Interviewer: The target is an Hpt domain-containing protein from Ignavibacteria, possibly just one domain of it: MRNNLNSAEFKYIRLDYLDELTGGDEEIMEEMLKLFLENTPVSLKNLGELCTQKNYEELKKAAHKFKPTLSYVGILELEGVVPEIEKLAGEADPEGKIPELLKELAFYCEKGVQEISSYFNKKQE

The starting antibody Fv, numbered sequentially along each chain, is: VH: EVQLVESGGGLVKPGGSLKLSCAASGFEFSKNWMSWVRQSPEKRLEWVATIKNDGSEKYYPDSVKGRFTISRDNAKNTLYLQMSSLRSDDTAIYYCTRYVEVLGGFAYWGQGTILTVSS VL: DIVVTQSPKFMSTSAGDRVSITCKARQDLDLGFNWYQQKPGQSPKLLIYRATSRLTGVPDRFTGSGSGTDFTLTISSVQSEDVADYFCQQAYTLPSTFGAGTKLELK

Predicted starting complex, target first:
Amino acid sequence: MRNNLNSAEFKYIRLDYLDELTGGDEEIMEEMLKLFLENTPVSLKNLGELCTQKNYEELKKAAHKFKPTLSYVGILELEGVVPEIEKLAGEADPEGKIPELLKELAFYCEKGVQEISSYFNKKQE
Amino acid sequence: EVQLVESGGGLVKPGGSLKLSCAASGFEFSKNWMSWVRQSPEKRLEWVATIKNDGSEKYYPDSVKGRFTISRDNAKNTLYLQMSSLRSDDTAIYYCTRYVEVLGGFAYWGQGTILTVSS
Amino acid sequence: DIVVTQSPKFMSTSAGDRVSITCKARQDLDLGFNWYQQKPGQSPKLLIYRATSRLTGVPDRFTGSGSGTDFTLTISSVQSEDVADYFCQQAYTLPSTFGAGTKLELK
Repeated sequence: MRNNLNSAEFKYIRLDYLDELTGGDEEIMEEMLKLFLENTPVSLKNLGELCTQKNYEELKKAAHKFKPTLSYVGILELEGVVPEIEKLAGEADPEGKIPELLKELAFYCEKGVQEISSYFNKKQE
Repeated sequence: EVQLVESGGGLVKPGGSLKLSCAASGFEFSKNWMSWVRQSPEKRLEWVATIKNDGSEKYYPDSVKGRFTISRDNAKNTLYLQMSSLRSDDTAIYYCTRYVEVLGGFAYWGQGTILTVSS
Repeated sequence: DIVVTQSPKFMSTSAGDRVSITCKARQDLDLGFNWYQQKPGQSPKLLIYRATSRLTGVPDRFTGSGSGTDFTLTISSVQSEDVADYFCQQAYTLPSTFGAGTKLELK
């Protein structure tokens, strides 16, 4: 009981949207959470590198591609952050705001990764 | 255990009508989008209809639009497909499926019910 | 409607062989692509979603690859229980459409 998603204690992760998208199927919800764990560190690194290189065309594409995965985990503190990165990349970041948005993104994504990893570690036990 | 059991298939003349049913169990039916997918005698798969979990949205390809109506009764955990103006190329096995929006795919399939449209 | 072209239509192979099935679209589908297996006398079963992700319980000899317009299902070492029809599905937009199928047989 305490090792299923309905009883999990998440502080940053909110599953309301994913629950709707999967029709409450815990097995499929867990598959989507595993994708978040696997892809998020790589995506954050890639976004950071593209930002440092000022490769705004590829940064915009990478941000666009990351957006759905992030939306599934419902971190309220990140609402609008990836869409703003995508928008500013399309404008070549004229005020240099993307680096700070990426720091905010990384901070909360790491919190989400920690919560989801803890959930799966407990389930393995 | 997820179970989807289709019924109501049979032999119908061209221009006829038939209503298929699918009894669902083992999952929260009222939280799930549902679809019908058919398989022709040549084994080709074709999506036929999708209905939102609350029944408020229904989607069809052009091949059946205006002739087929998907519906559901969440109190009875039952999905329906009302078919009219049937043609010989509607002959197929009709599968009840659970549509998973995040996958854009059909995660669970019933055993199917056979519709034959023959003159 | 997005047309998905699947090849080959038929494949006869030996147990242990590596086989590949290809689906192509004329437009970028990103990762909106799924693969299904239908064993004789059974209903289709979802194997691969989002082009490359195996559903839980699918053997790791099944690999989905590709993105955009070209997608491949590879079976790295065919087993007797893999005798089936295989179908791809574009999951990018409605109406969702399927490839024509590939029948895999053992010699």

Designer: Every structure and outcome here is a computational prediction, and none comes from an assay.

Interviewer: What happens with aspartate in place of light Ser53, in CDR-L2?

Designer: The candidate is predicted to bind more tightly and becomes the current lead. Serine and aspartate both only graze the target's Leu35, but light Tyr49 now rests against the target's Met32, so the benefit may be indirect.

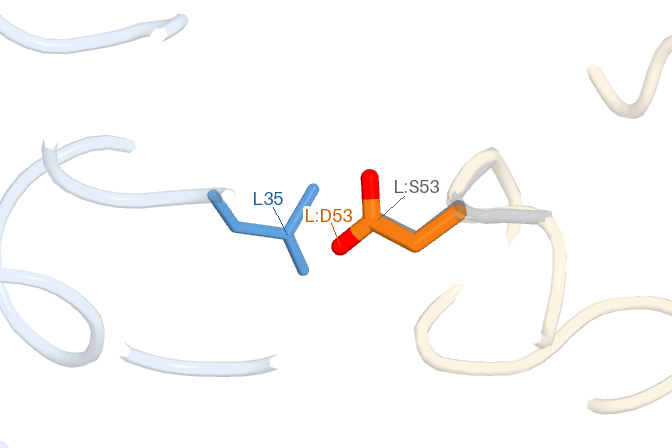
Aspartate in place of light Ser53 near the target's Leu35, with the old binder laid onto the new pose, the old side chain gray, the new one orange and target residues blue. Each close-up shows one of several predicted models, with close polar atoms joined by dashes; the description keeps to bonds found in a majority of the models.

Interviewer: And aspartate in place of light Leu31, in CDR-L1?

Designer: It scores level with the current lead, so leucine stays. Leucine lies against the target's Lys65, whereas aspartate, despite its complementary charge, finds no lasting partner. That packing seems to matter little.

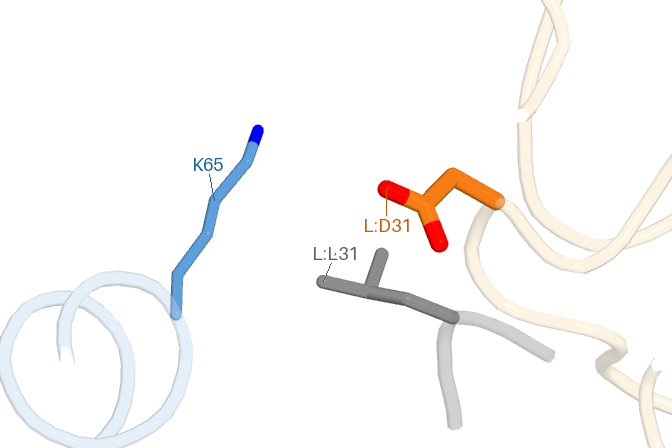
Aspartate in place of light Leu31, beside the target's Lys65.

Interviewer: What about threonine in place of light Ser96, in CDR-L3?

Designer: Predicted binding is about the same, and the mutation is dropped. Neither residue keeps in contact with the target, so the added methyl group has nothing there to grip.

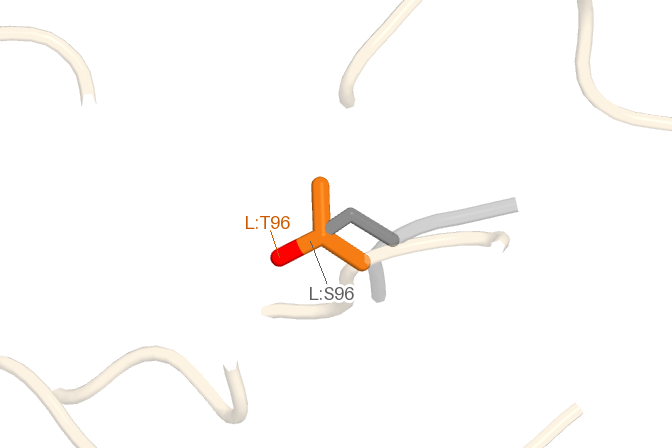
Threonine in place of light Ser96, with no target residue close enough to draw.

Interviewer: How does histidine in place of heavy Arg98 fare, together with lysine in place of light Tyr49?

Designer: That candidate is far less likely to bind, by the model, and is discarded. Heavy Arg98, in CDR-H3, lies against the target's Asp25, forms a salt bridge with it and hydrogen bonds to the backbone of target Thr22. Light Tyr49, a framework residue, covers the target's Met32 and Leu35. After the mutations, the model cannot place the antibody reliably. Histidine is shorter and mostly uncharged, and lysine brings charge to a greasy patch, so either could be responsible.

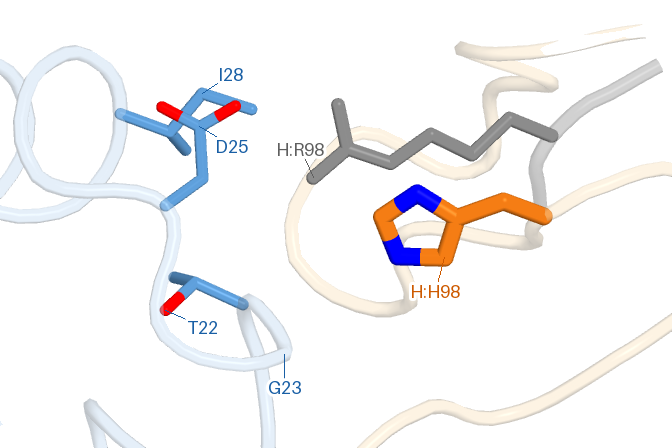
Histidine in place of heavy Arg98, with the target's Thr22, Gly23, Asp25 and Ile28.

Interviewer: Suppose we have asparagine in place of light Tyr49 and glycine in place of light Asp53.

Designer: It scores below the current lead, which stands. The pose is again uncertain. Asparagine is probably too small and polar to replace the ring over target Met32 and Leu35, but glycine also removes the helpful aspartate at the edge of Leu35 and may loosen the loop. Their effects can't be separated.

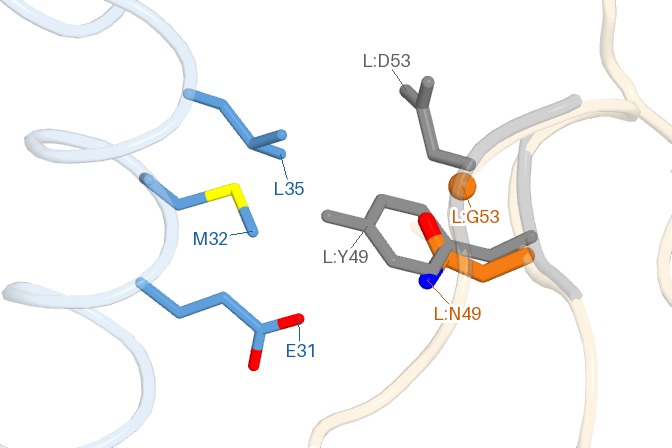
Asparagine in place of light Tyr49 and glycine in place of light Asp53, laid onto the earlier pose with the target's Glu31, Met32 and Leu35.

Interviewer: What does histidine in place of light Arg54 do?

Designer: The modelled interface holds steady, and arginine is kept. Neither side chain engages the target consistently from this CDR-L2 position, which may be why the charge is dispensable.

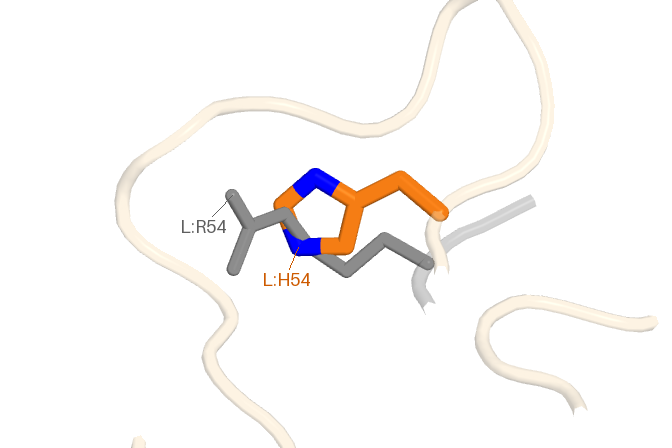
Histidine in place of light Arg54, with no target residue near enough to show.

Interviewer: And isoleucine in place of light Thr56, in the same loop?

Designer: It is an equally good predicted binder, so the current lead remains. Threonine hydrogen bonds to the target's Glu31 through both backbone and side chain, while isoleucine just brushes target Glu27 and Glu31. Perhaps those bonds are worth little because water can substitute for them.

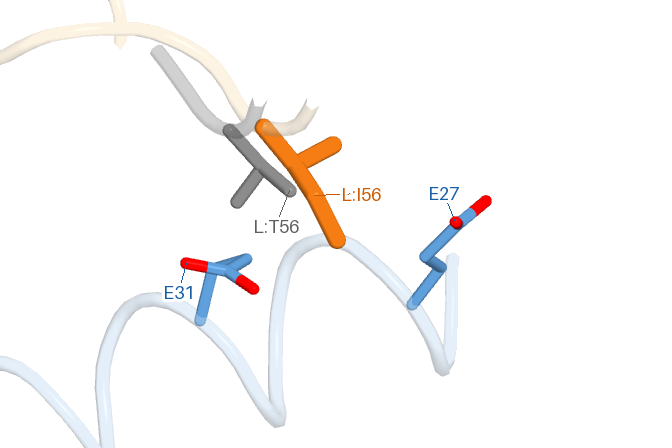
Isoleucine in place of light Thr56, near the target's Glu27 and Glu31.

Interviewer: What about glutamate in place of light Leu55, next door?

Designer: The candidate is predicted to bind much more weakly and is set aside. Leucine only skims the target's Glu31, yet with glutamate no dependable pose emerges. Repulsion between the carboxylates is a plausible cause, as is losing leucine's support for the loop.

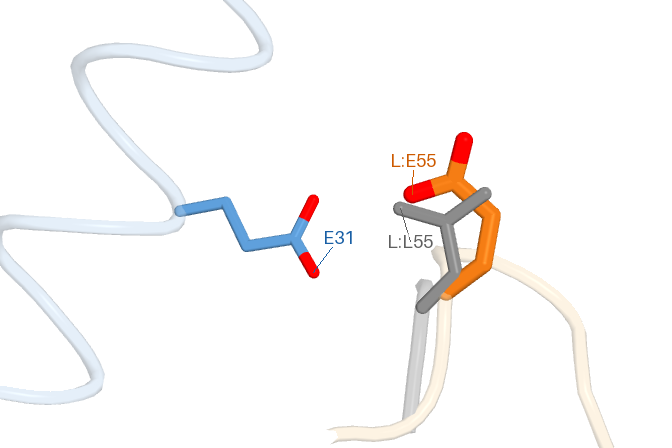
Glutamate in place of light Leu55, laid onto the earlier pose beside the target's Glu31.

Interviewer: In CDR-H3, what comes of leucine in place of heavy Glu101 and tyrosine in place of heavy Leu103?

Designer: The modelled interface improves greatly, making this the current lead. At heavy position 101, leucine keeps glutamate's packing and backbone-to-backbone hydrogen bond with the target's Leu21. At heavy 103, the old leucine scarcely reaches target Ile28 and Met32, whereas tyrosine sits against both and hydrogen bonds to target Glu31.

Interviewer: Which mutation matters more?

Designer: Neither appears alone, so we can't tell. Tyrosine's ring and hydroxyl suit a hydrophobic patch with an acidic rim, while leucine is a natural partner for target Leu21 and removes a negative charge near an acidic stretch.

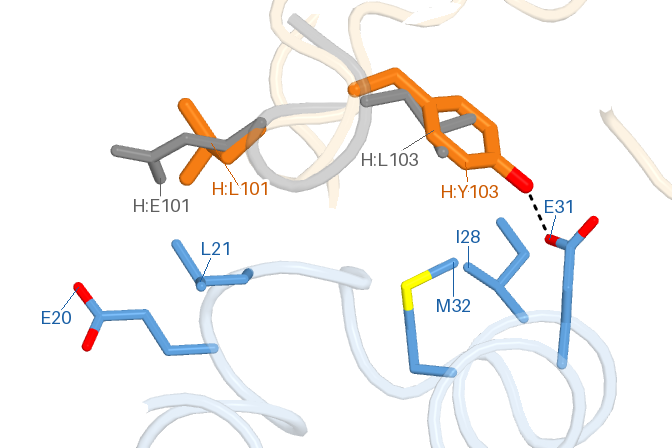
Leucine in place of heavy Glu101 and tyrosine in place of heavy Leu103, with the target's Glu20, Leu21, Ile28, Glu31 and Met32.

Interviewer: Now take isoleucine in place of heavy Leu101, with lysine in place of light Leu31.

Designer: This is a far poorer predicted binder, and both leucines stay. They contact the target's Leu21 and Lys65 respectively, and without them the model settles on no trustworthy arrangement. Isoleucine branches close to the backbone and might disturb the hydrogen bond that both glutamate and leucine allow. Lysine might repel target Lys65, a problem aspartate doesn't pose. Either or both could be at work.

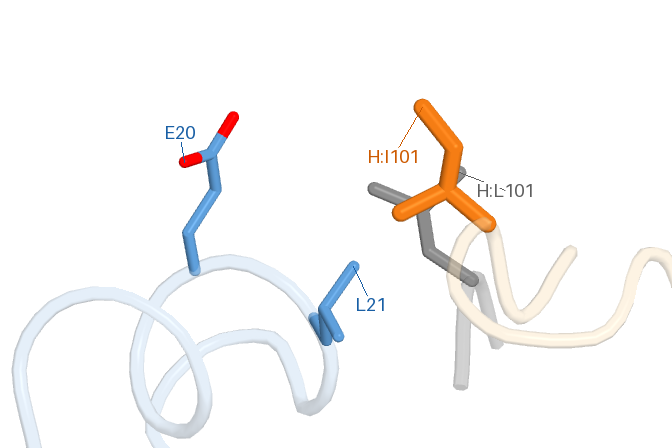
Isoleucine in place of heavy Leu101, laid onto the earlier pose with the target's Glu20 and Leu21.

Interviewer: How about glutamine in place of light Leu31 and tyrosine in place of light Arg50, in CDR-L2?

Designer: By the model, binding is about as likely as before, and neither is adopted. Glutamine has a fainter contact with the target's Lys65 than leucine does. Tyrosine keeps arginine's packing on target Pro68 but loses its hydrogen bond to the Lys65 backbone, suggesting that bond isn't essential.

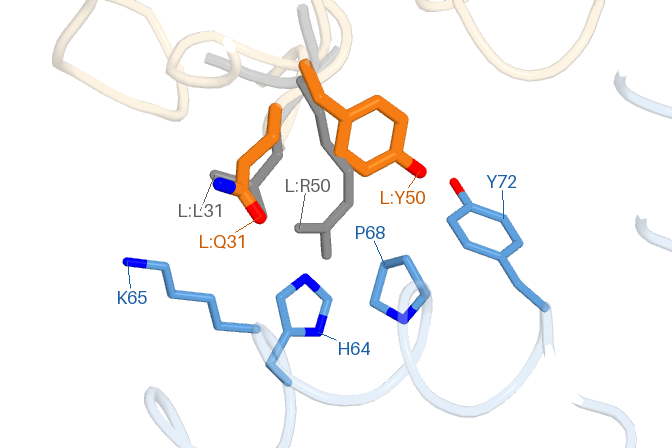
Glutamine in place of light Leu31 and tyrosine in place of light Arg50, with the target's His64, Lys65, Pro68 and Tyr72.

Interviewer: And glutamine in place of heavy Asn32, in CDR-H1, with lysine in place of light Arg54?

Designer: The candidate scores alongside the current lead without displacing it. Glutamine preserves asparagine's hydrogen bond to the backbone of target Gly23, though not its packing there. Lysine, like arginine in this lead, only grazes target Glu31. Both mutations retain the original chemistry, which fits the result.

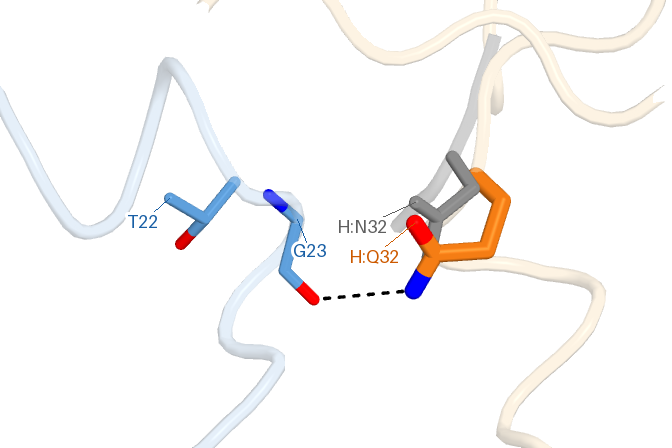
Glutamine in place of heavy Asn32, beside the target's Thr22 and Gly23.

Interviewer: What follows from threonine in place of heavy Val102 and leucine in place of light Arg50?

Designer: The modelled interface deteriorates sharply, so the current lead holds. Valine nestles among the target's Leu21, Thr22, Met32 and Tyr72, and its backbone hydrogen bonds to that of Leu21. Threonine loses that bond and the Thr22 contact, perhaps because its hydroxyl is unwelcome in this largely hydrophobic pocket. Leucine gives up arginine's contacts with target Lys65 and Pro68, so the blame may be shared. Closer packing of light Asp53 on target Leu35 doesn't compensate.

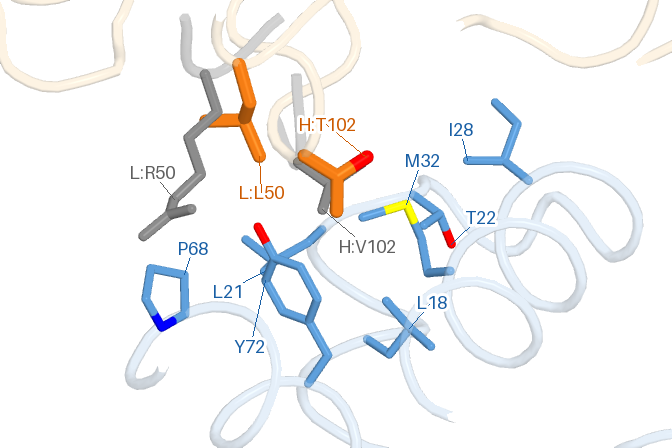
Threonine in place of heavy Val102 and leucine in place of light Arg50, with the target's Leu18, Leu21, Thr22, Ile28, Met32, Pro68 and Tyr72.

Interviewer: What about arginine in place of heavy Lys31, in CDR-H1?

Designer: It is predicted to bind about as tightly, and lysine remains. Both lie against the target's Gly23. Arginine adds a salt bridge to target Asp19, but heavy Asn32 stops packing on Gly23, which may offset it. Lysine forms that same bridge in the starting design.

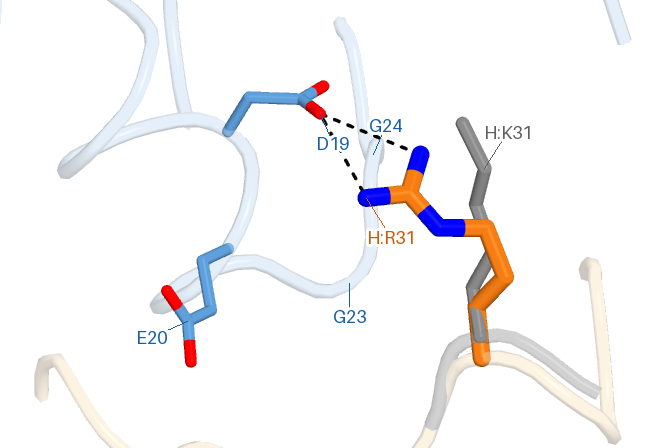
Arginine in place of heavy Lys31, with the target's Asp19, Glu20, Gly23 and Gly24.

Interviewer: And histidine in place of light Arg50, with aspartate in place of light Thr52?

Designer: That scores above the current lead and takes over. Histidine trades arginine's contacts with target Lys65 and Pro68 for a slight touch on target Tyr72. Aspartate, like threonine, merely brushes Lys65. These contacts don't explain the gain. A more negative CDR-L2 may suit the nearby lysine, but neither mutation can be credited alone.

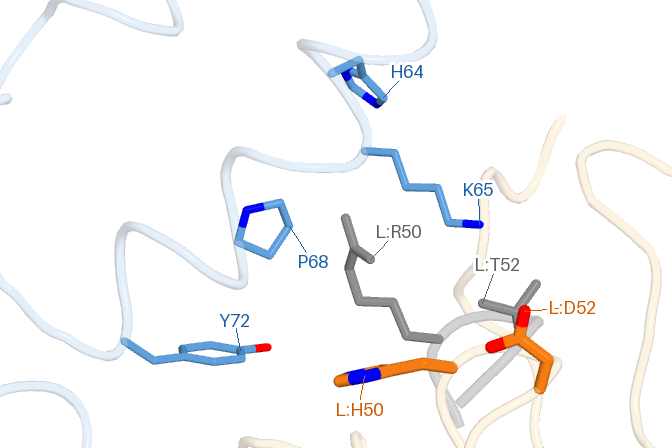
Histidine in place of light Arg50 and aspartate in place of light Thr52, with the target's His64, Lys65, Pro68 and Tyr72.

Interviewer: Which design is best overall?

Designer: That one, carrying heavy Leu101 and Tyr103 with light His50, Asp52 and Asp53. It is predicted to bind far more tightly than the start, with a confidently modelled interface. Its sequence is: VH: EVQLVESGGGLVKPGGSLKLSCAASGFEFSKNWMSWVRQSPEKRLEWVATIKNDGSEKYYPDSVKGRFTISRDNAKNTLYLQMSSLRSDDTAIYYCTRYVLVYGGFAYWGQGTILTVSS VL: DIVVTQSPKFMSTSAGDRVSITCKARQDLDLGFNWYQQKPGQSPKLLIYHADDRLTGVPDRFTGSGSGTDFTLTISSVQSEDVADYFCQQAYTLPSTFGAGTKLELK

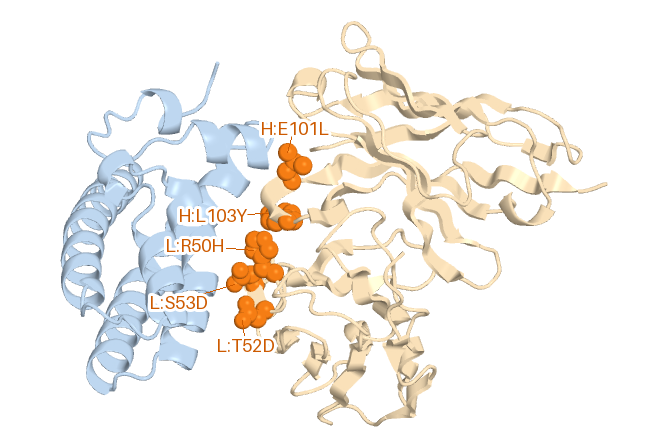
The whole final complex, with the target pale blue, the binder pale orange and side chains that differ from the start as orange spheres.

Interviewer: So what does this target want from a binder?

Designer: The predictions favor a hydrophobic CDR-H3 tip, with heavy Leu101 and Val102 bonded through their backbones to target Leu21, and heavy Val100 on target Ile28. They also favor tyrosines at heavy 103 and light 49, covering target Met32 and hydrogen bonding to Glu31.

Around that core, they favor positive side chains at heavy 98 and 31 for target Asp25 and Asp19, and an amide at heavy 32 for the Gly23 backbone. On the light chain, they favor aspartate at 53 and the His50 and Asp52 pairing, near where light Asp30 and Leu31 meet target His64 and Lys65. Light 54, 56 and 96 tolerate the mutations tried.

The clearest thing to avoid is glutamate at light 55, beside target Glu31. The predictions also disfavor replacing heavy Arg98 or light Tyr49, and putting isoleucine at heavy 101, threonine at heavy 102, lysine at light 31, leucine at light 50 or glycine at light 53, though those warnings all come from paired mutations.